# Mutating a nanobody against a Pseudomonas HTH protein

The target was an HTH cro/C1-type domain-containing protein from Pseudomonas.

Target sequence: MKKKSTSKKHRPFNALREARNKLGLSQLELAIEFDVARTTIITAEKTSPRPWMTIACLGLGSLMFVDQGVKTLSGERFSSLRERLGLTPGSLGSKLGFAESTIMTWERTSPPAWAHPAMIGLTVLSLVG

Starting nanobody, numbered sequentially rather than by an antibody scheme: DVQLVESGGGLVQAGGSLGLSCAASGTNLSFILMGWYRQAPGKQREMVATSFAGGGTNYADSAKGRFTISRDNAKNTVYLQMNSLKPEDTAVYYCNYLVLDDDGLFYLYWGQGTQVTVSS

Folding the sequences together gives this model.
């Protein structure tokens, strides 16, 4: 959909806002699903989304279509999913917008809640690509 | 554990039609994506068509207009109807499922493949 910038009522394109609108979720509802502050979503929609955000929206949409919720992944499960995708911690970090060391830390502990839909989203992208 | 059973491959004349099916065994499974891929000798495996939960579909340019993916969620089965077949469609065709279990964990399953041969 093309937009003209003619008044304060029109907003420029933002991939996270579009993905969130397709899900039918408010900024607060999306923040709850991702377990992040609402301001994280607001800021990303005012500037530009981080890579993980739009990827996680794709996975969240998949979960919603099959009536399942976001689950917290263990670090071990997170590592296993990365390996199934054929990714190193470094390359997964590049795709999600994080340093290799952050990915490795999550694998020893636990990743953020949004990592569950993000890993689903990455898997979907690898299959349609 | 999920097992995928492909059927419907075979030999067909150019211009002909062929229907493939792939059924998944198992219970309490949620299918996020079901898809068809193919691999010709000496080539990389390529996506042919995918079907998302909620009805969205995606086709490779080479398949668009000739192939139709469909799914029967009650039978955990995905189909590929292939029309106007060309010798270039000759390949082993694989089905693929992205599946969630009851705990929300997800798994990727591939079938063993079925040969499609299109003679000129």
């Amino acid at each position: 959909m093309k937009k003209k910038s003619t008044s304060k009522k029109h907003r420029p394109f933002n991939a996270l806002r579009e993905a969130r609108n397709k899900l039918g979720l408010s900024q607060l509802e999306l923040a709850i699903e991702f377990d992040v502050a609402r301001t994280t979503i607001i800021t990303a929609e005012k500037t530009s989304p981080r890579p993980w955000m739009t990827i996680a929206c794709l996975g969240l949409g998949s979960l919603m279509f099959v009536d399942q919720g976001v689950k917290t992944l263990s670090g071990e499960r997170f590592s296993s999913l990365r390996e199934r995708l054929g990714l190193t911690p470094g390359s997964l970090g590049s795709k999600l917008g994080f340093a290799e060391s952050t990915i490795m830390t999550w694998e020893r502990t636990s990743p953020p809640a949004w990592a569950h839909p993000a890993m689903i989203g990455l898997t979907v992208l690898s299959l349609v690509g | 554990d999920v097992q995928l059973v492909e059927s419907g491959g075979g030999l067909v004349q150019a211009g002909g039609s062929l229907g493939l099916s792939c059924a998944a065994s198992g219970t309490n499974l949620s299918f996020i994506l079901m898809g068809w891929y193919r691999q010709a000798p000496g080539k990389q495996r390529e996506m042919v068509a995918t079907s998302f939960a909620g009805g969205g579909t995606n086709y490779a340019d080479s398949a668009k207009g000739r192939f139709t993916i469909s799914r029967d969620n009650a039978k955990n089965t995905v189909y590929l109807q292939m029309n106007s077949l060309k010798p270039e469609d000759t390949a082993v065709y694989y089905c693929n499922y992205l599946v969630l279990d009851d705990d929300g964990l997800f798994y990727l399953y591939w079938g063993q493949g079925t040969q499609v041969t299109v003679s000129s």

All structures, and every verdict on whether a mutation strengthened, weakened or maintained binding, were computed rather than measured.

## 1. F31T

The nanobody's F31, in CDR1, only grazed target V66. Replacing it with threonine was predicted to improve binding, and this variant became the working design. T31 was just as peripheral, and contacts with target L63, Q68 and R84 were lost elsewhere, so the contacts did not explain the gain.

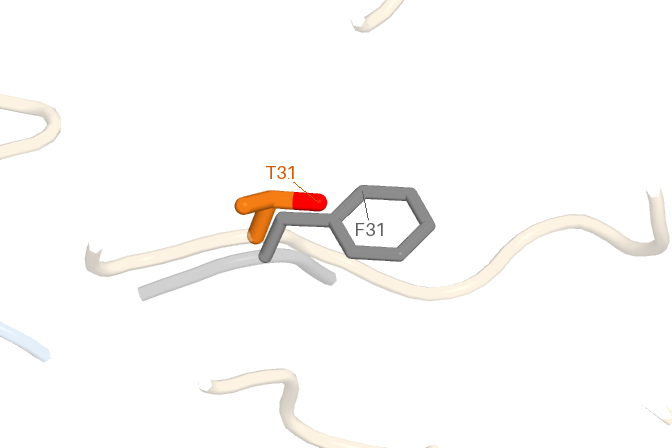
F31T, with no target residue near enough to draw; close-ups show old side chains in gray, new ones in orange and target residues in blue. Throughout, dashed lines are the polar contacts of just the one model drawn; a bond that most other predictions lack is treated as absent in the text.

## 2. I32L

I32 in CDR1 rested against target S62 and V66. Its leucine variant was inferior by the score and was dropped. L32 kept both partners, although binder G104 lost a backbone hydrogen bond to target Q68. Isoleucine's branching near the backbone may have fitted this helix surface better.

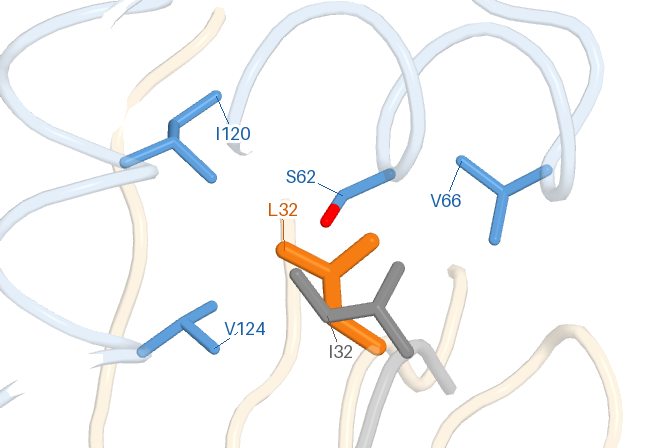
I32L beside target S62, V66, I120 and V124.

## 3. G104S

Serine replaced G104 in CDR3, whose backbone hydrogen-bonded to target Q68 and H116. The mutation was predicted to impair binding severely. S104 still bonded to both and also touched target K71. The cost may have been strain, since glycine allows backbone angles that other residues resist.

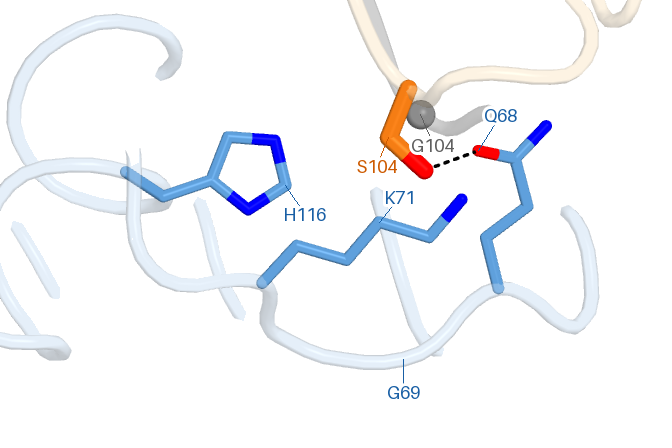
G104S with target Q68, G69, K71 and H116.

## 4. S30K, N96S and F106L

S30 in CDR1 touched target V66. In CDR3, N96 brushed target L127, while F106 lay against target L81, M119, I120 and T123. Mutating all three gave a variant inferior by the score.

K30 added a hydrogen bond to target Q68, but the CDR3 backbone lost its bonds to that residue. S96 made no lasting contact, and L106 gave up target L81 and M119. These losses plausibly mattered, though no single mutation could be blamed.

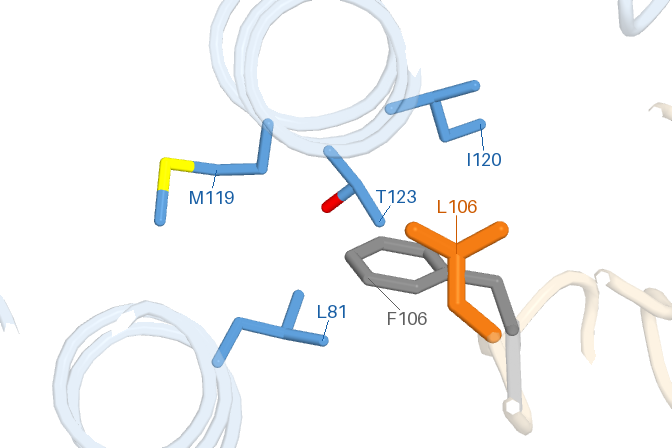
F106L among target L81, M119, I120 and T123.

## 5. N96L

N96, at the base of CDR3 and scarcely reaching target L127, became leucine. Predicted binding was essentially unchanged, so the working design stood. L96 packed against target L127, a nonpolar gain perhaps offset by contacts lost with target V128 and Q68.

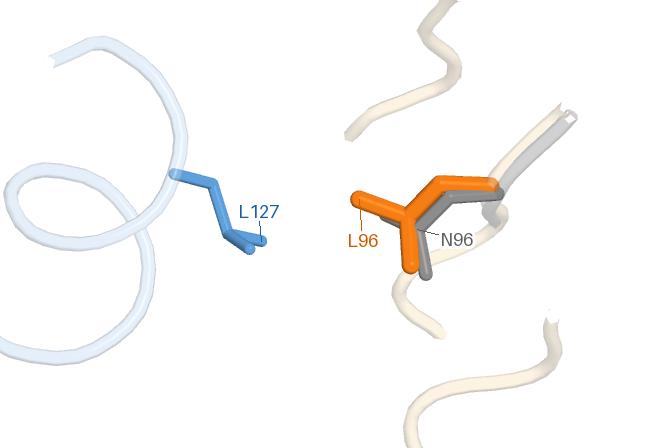
N96L next to target L127.

## 6. L98G

This mutation removed the CDR3 side chain that leaned on target T123 and L127. By the score, the variant was far inferior. No reliable binding arrangement emerged. Glycine probably left a gap against the target helix and may also have loosened CDR3.

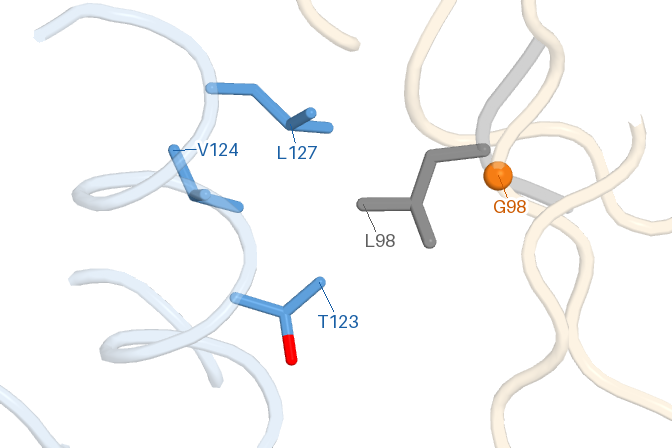
L98G with target T123, V124 and L127.

## 7. S30L

Leucine took the place of S30, the CDR1 residue against target V66. The variant scored about level with the working design and was not adopted. L30 contacted target Q68 instead, while the CDR3 backbone lost its bonds to Q68. New CDR3 contacts with target L63 and R77 may have compensated.

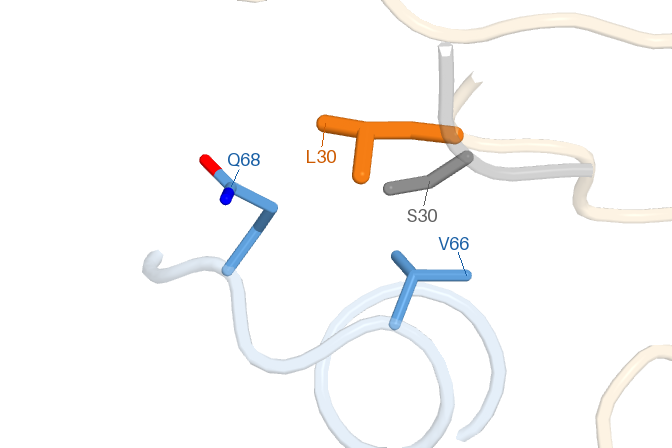
S30L near target V66 and Q68.

## 8. I32D, A53K and Y107T

I32 in CDR1 contacted target S62 and V66, A53 in CDR2 met target F65, and Y107 in CDR3 skimmed target R84. Together, their mutations were predicted to impair binding greatly, and the nanobody could not be placed with confidence. Putting charges against a largely nonpolar patch was a likely cause, although the individual effects were not separated.

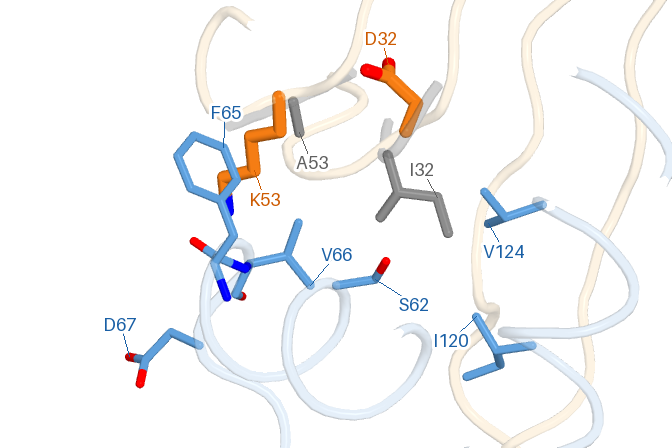
I32D and A53K, laid onto the working design's pose, with target S62, F65, V66, D67, I120 and V124.

## 9. G54S, N96F and L98N

G54 in CDR2 hardly reached target F65. In CDR3, N96 grazed target L127, and L98 packed against target T123 and L127. The triple variant was superior by the score and became the working design.

S54 now rested on target F65, and both F96 and N98 met target L127. Binder L33 also gained target V124 and V128. The new ring may have covered L127 while asparagine, unlike glycine, preserved enough bulk at position 98, but the credit belonged to the combination.

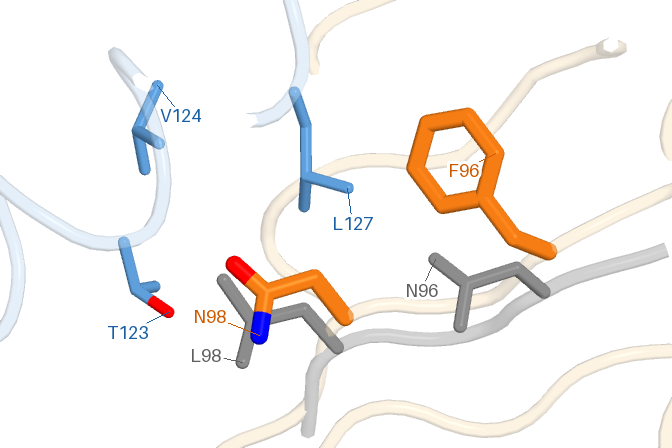
L98N and N96F against target T123, V124 and L127.

## 10. F106P

F106 in CDR3 now contacted target L81, R84, L85, M119, I120 and T123, with a backbone hydrogen bond to R84. Proline here was predicted to improve binding and was carried forward.

P106 retained only target L81, I120 and T123. Elsewhere, binder L100 gained target L63, and binder D103 formed a salt bridge with target K71. Proline restricts the backbone, so it may have held the loop in a favorable shape while still offering a nonpolar surface.

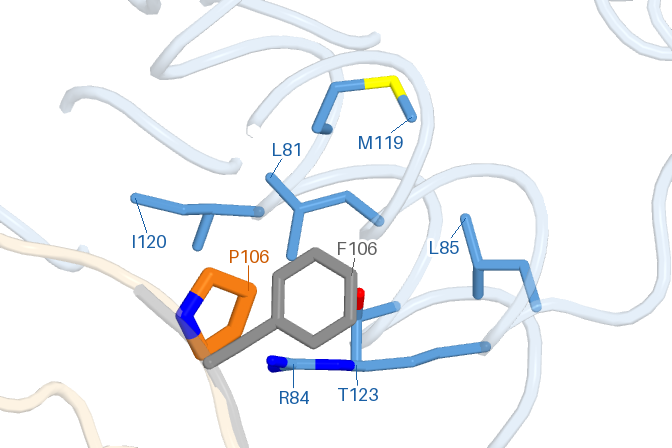
F106P among target L81, R84, L85, M119, I120 and T123.

## 11. G104Y

G104 in CDR3, still bonded through its backbone to target Q68 and H116, became tyrosine. The result was inferior by the score. Y104 bonded to both and packed on target V66 and Q68, but binder D101 lost its bond to Q68, and binder L100 left target L63. Since the much smaller serine had also hurt, backbone freedom seemed a better explanation than size alone.

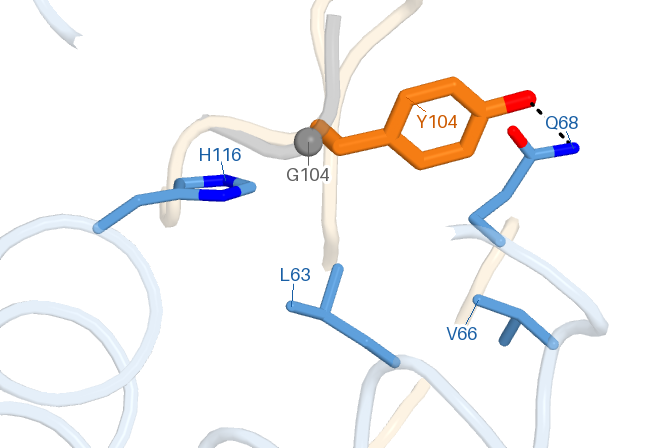
G104Y with target L63, V66, Q68 and H116.

## 12. I32P

Proline was substituted for I32, which now touched target S62 from CDR1. This was predicted to impair binding sharply. P32 kept that contact, but binder F52 lost target L58 and binder N98 lost target L127, while other contacts formed with target S126 and L127. Proline may have distorted CDR1 and shifted how the nanobody sat.

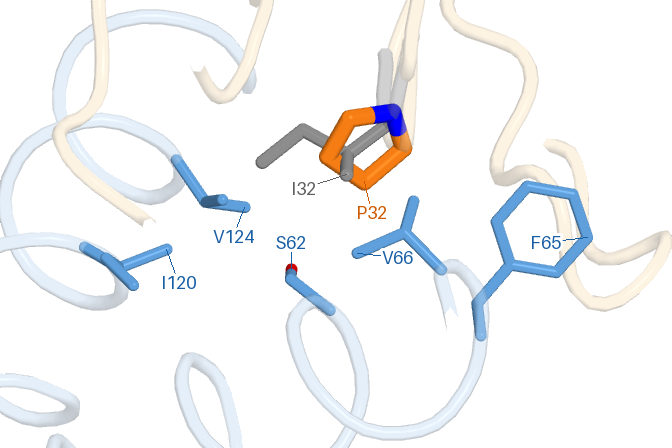
I32P beside target S62, F65, V66, I120 and V124.

## 13. Y107F

Y107 in CDR3 lay against target R84, and phenylalanine removed only its hydroxyl. Predicted binding stayed about the same, and the working design kept tyrosine. F107 made the same contact, suggesting that the hydroxyl contributed little.

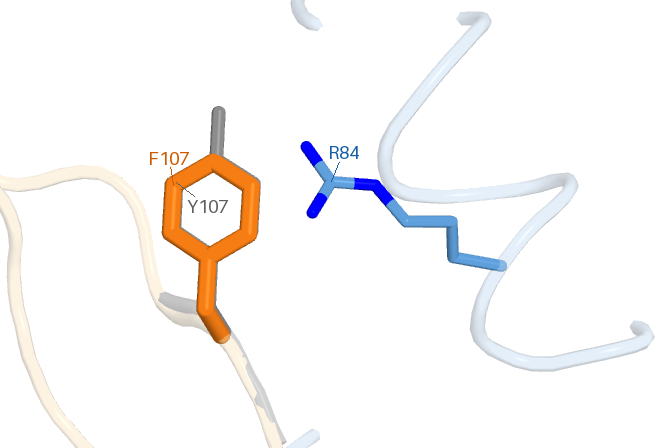
Y107F next to target R84.

## 14. T50V, L100S and D103L

T50 in CDR2 touched target V128. In CDR3, L100 packed against target L63 and I120, and D103 formed salt bridges with target K71 and R77. The combined variant was far inferior by the score, with no dependable model of the complex. Losing both a hydrophobic contact and a complementary charge probably mattered more than the conservative T50V, though none was tested alone.

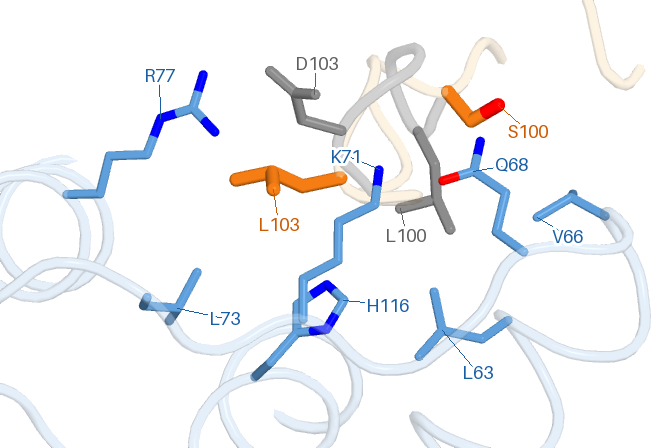
D103L and L100S with target L63, V66, Q68, K71, L73, R77 and H116.

## 15. T31L, I32W and F52I

In CDR1, T31 lightly brushed target F65 and V66, and I32 met target S62. F52 in CDR2 covered target L58 and V124. Mutating the three together was predicted to impair binding substantially.

L31 remained peripheral. W32 spread over target G61, S62, F65 and V124 and hydrogen-bonded to S62, whereas I52 barely reached its partners. Binder L33 lost target V128, and binder S54 lost target F65. Tryptophan may have crowded its neighbors, but losing the F52 ring could equally have been responsible.

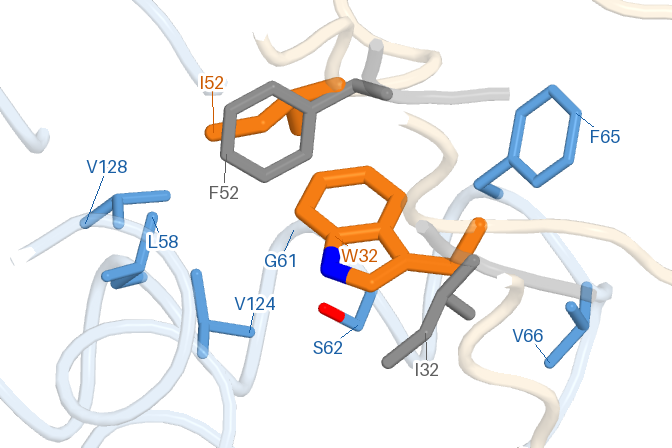
I32W and F52I with target L58, G61, S62, F65, V66, V124 and V128.

## The final design and what the target wants

The best design was variant 10, carrying F31T, G54S, N96F, L98N and F106P. It was far superior to the starting nanobody by the score, and its interface was predicted with confidence.

Final sequence: DVQLVESGGGLVQAGGSLGLSCAASGTNLSTILMGWYRQAPGKQREMVATSFASGGTNYADSAKGRFTISRDNAKNTVYLQMNSLKPEDTAVYYCFYNVLDDDGLPYLYWGQGTQVTVSS

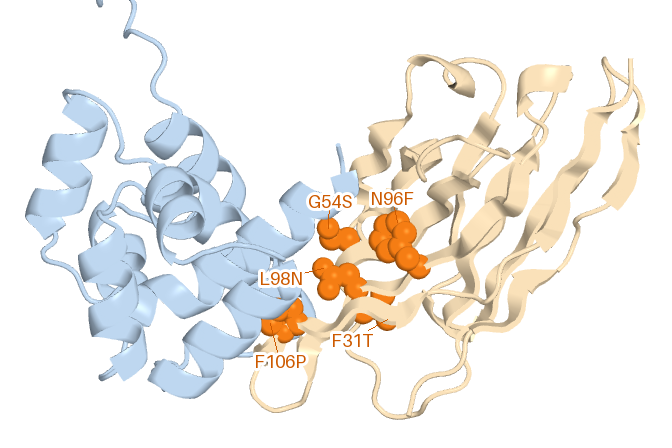
The final complex, with the target in pale blue, the nanobody in pale orange and the mutated side chains as orange spheres.

The predictions favored mostly nonpolar cover for target V124, L127 and V128, supplied by binder L33, T50, F52, F96 and L108, with framework Y37 hydrogen-bonding to the L127 backbone. Binder position 98 appeared to need a side chain, either leucine or, alongside F96 and S54, asparagine. Near target S62, F65 and V66, the preferred binder residues were isoleucine at 32, threonine over phenylalanine at 31 and, less certainly, small side chains at 53 and 54.

In CDR3, the predictions favored glycine at 104, bonding to target Q68 and H116, and proline at 106, against target L81, I120 and T123. They also supported keeping hydrophobic L100 against target L63 and acidic D103 near target K71 and R77, although these were only mutated together. Binder positions 30 and 107 tolerated the single mutations tried.

The changes to avoid, by these predictions, were replacing binder I32 or G104, stripping position 98 to glycine, and probably placing charges against target F65 and V66. Extra contacts alone did not guarantee better predicted binding.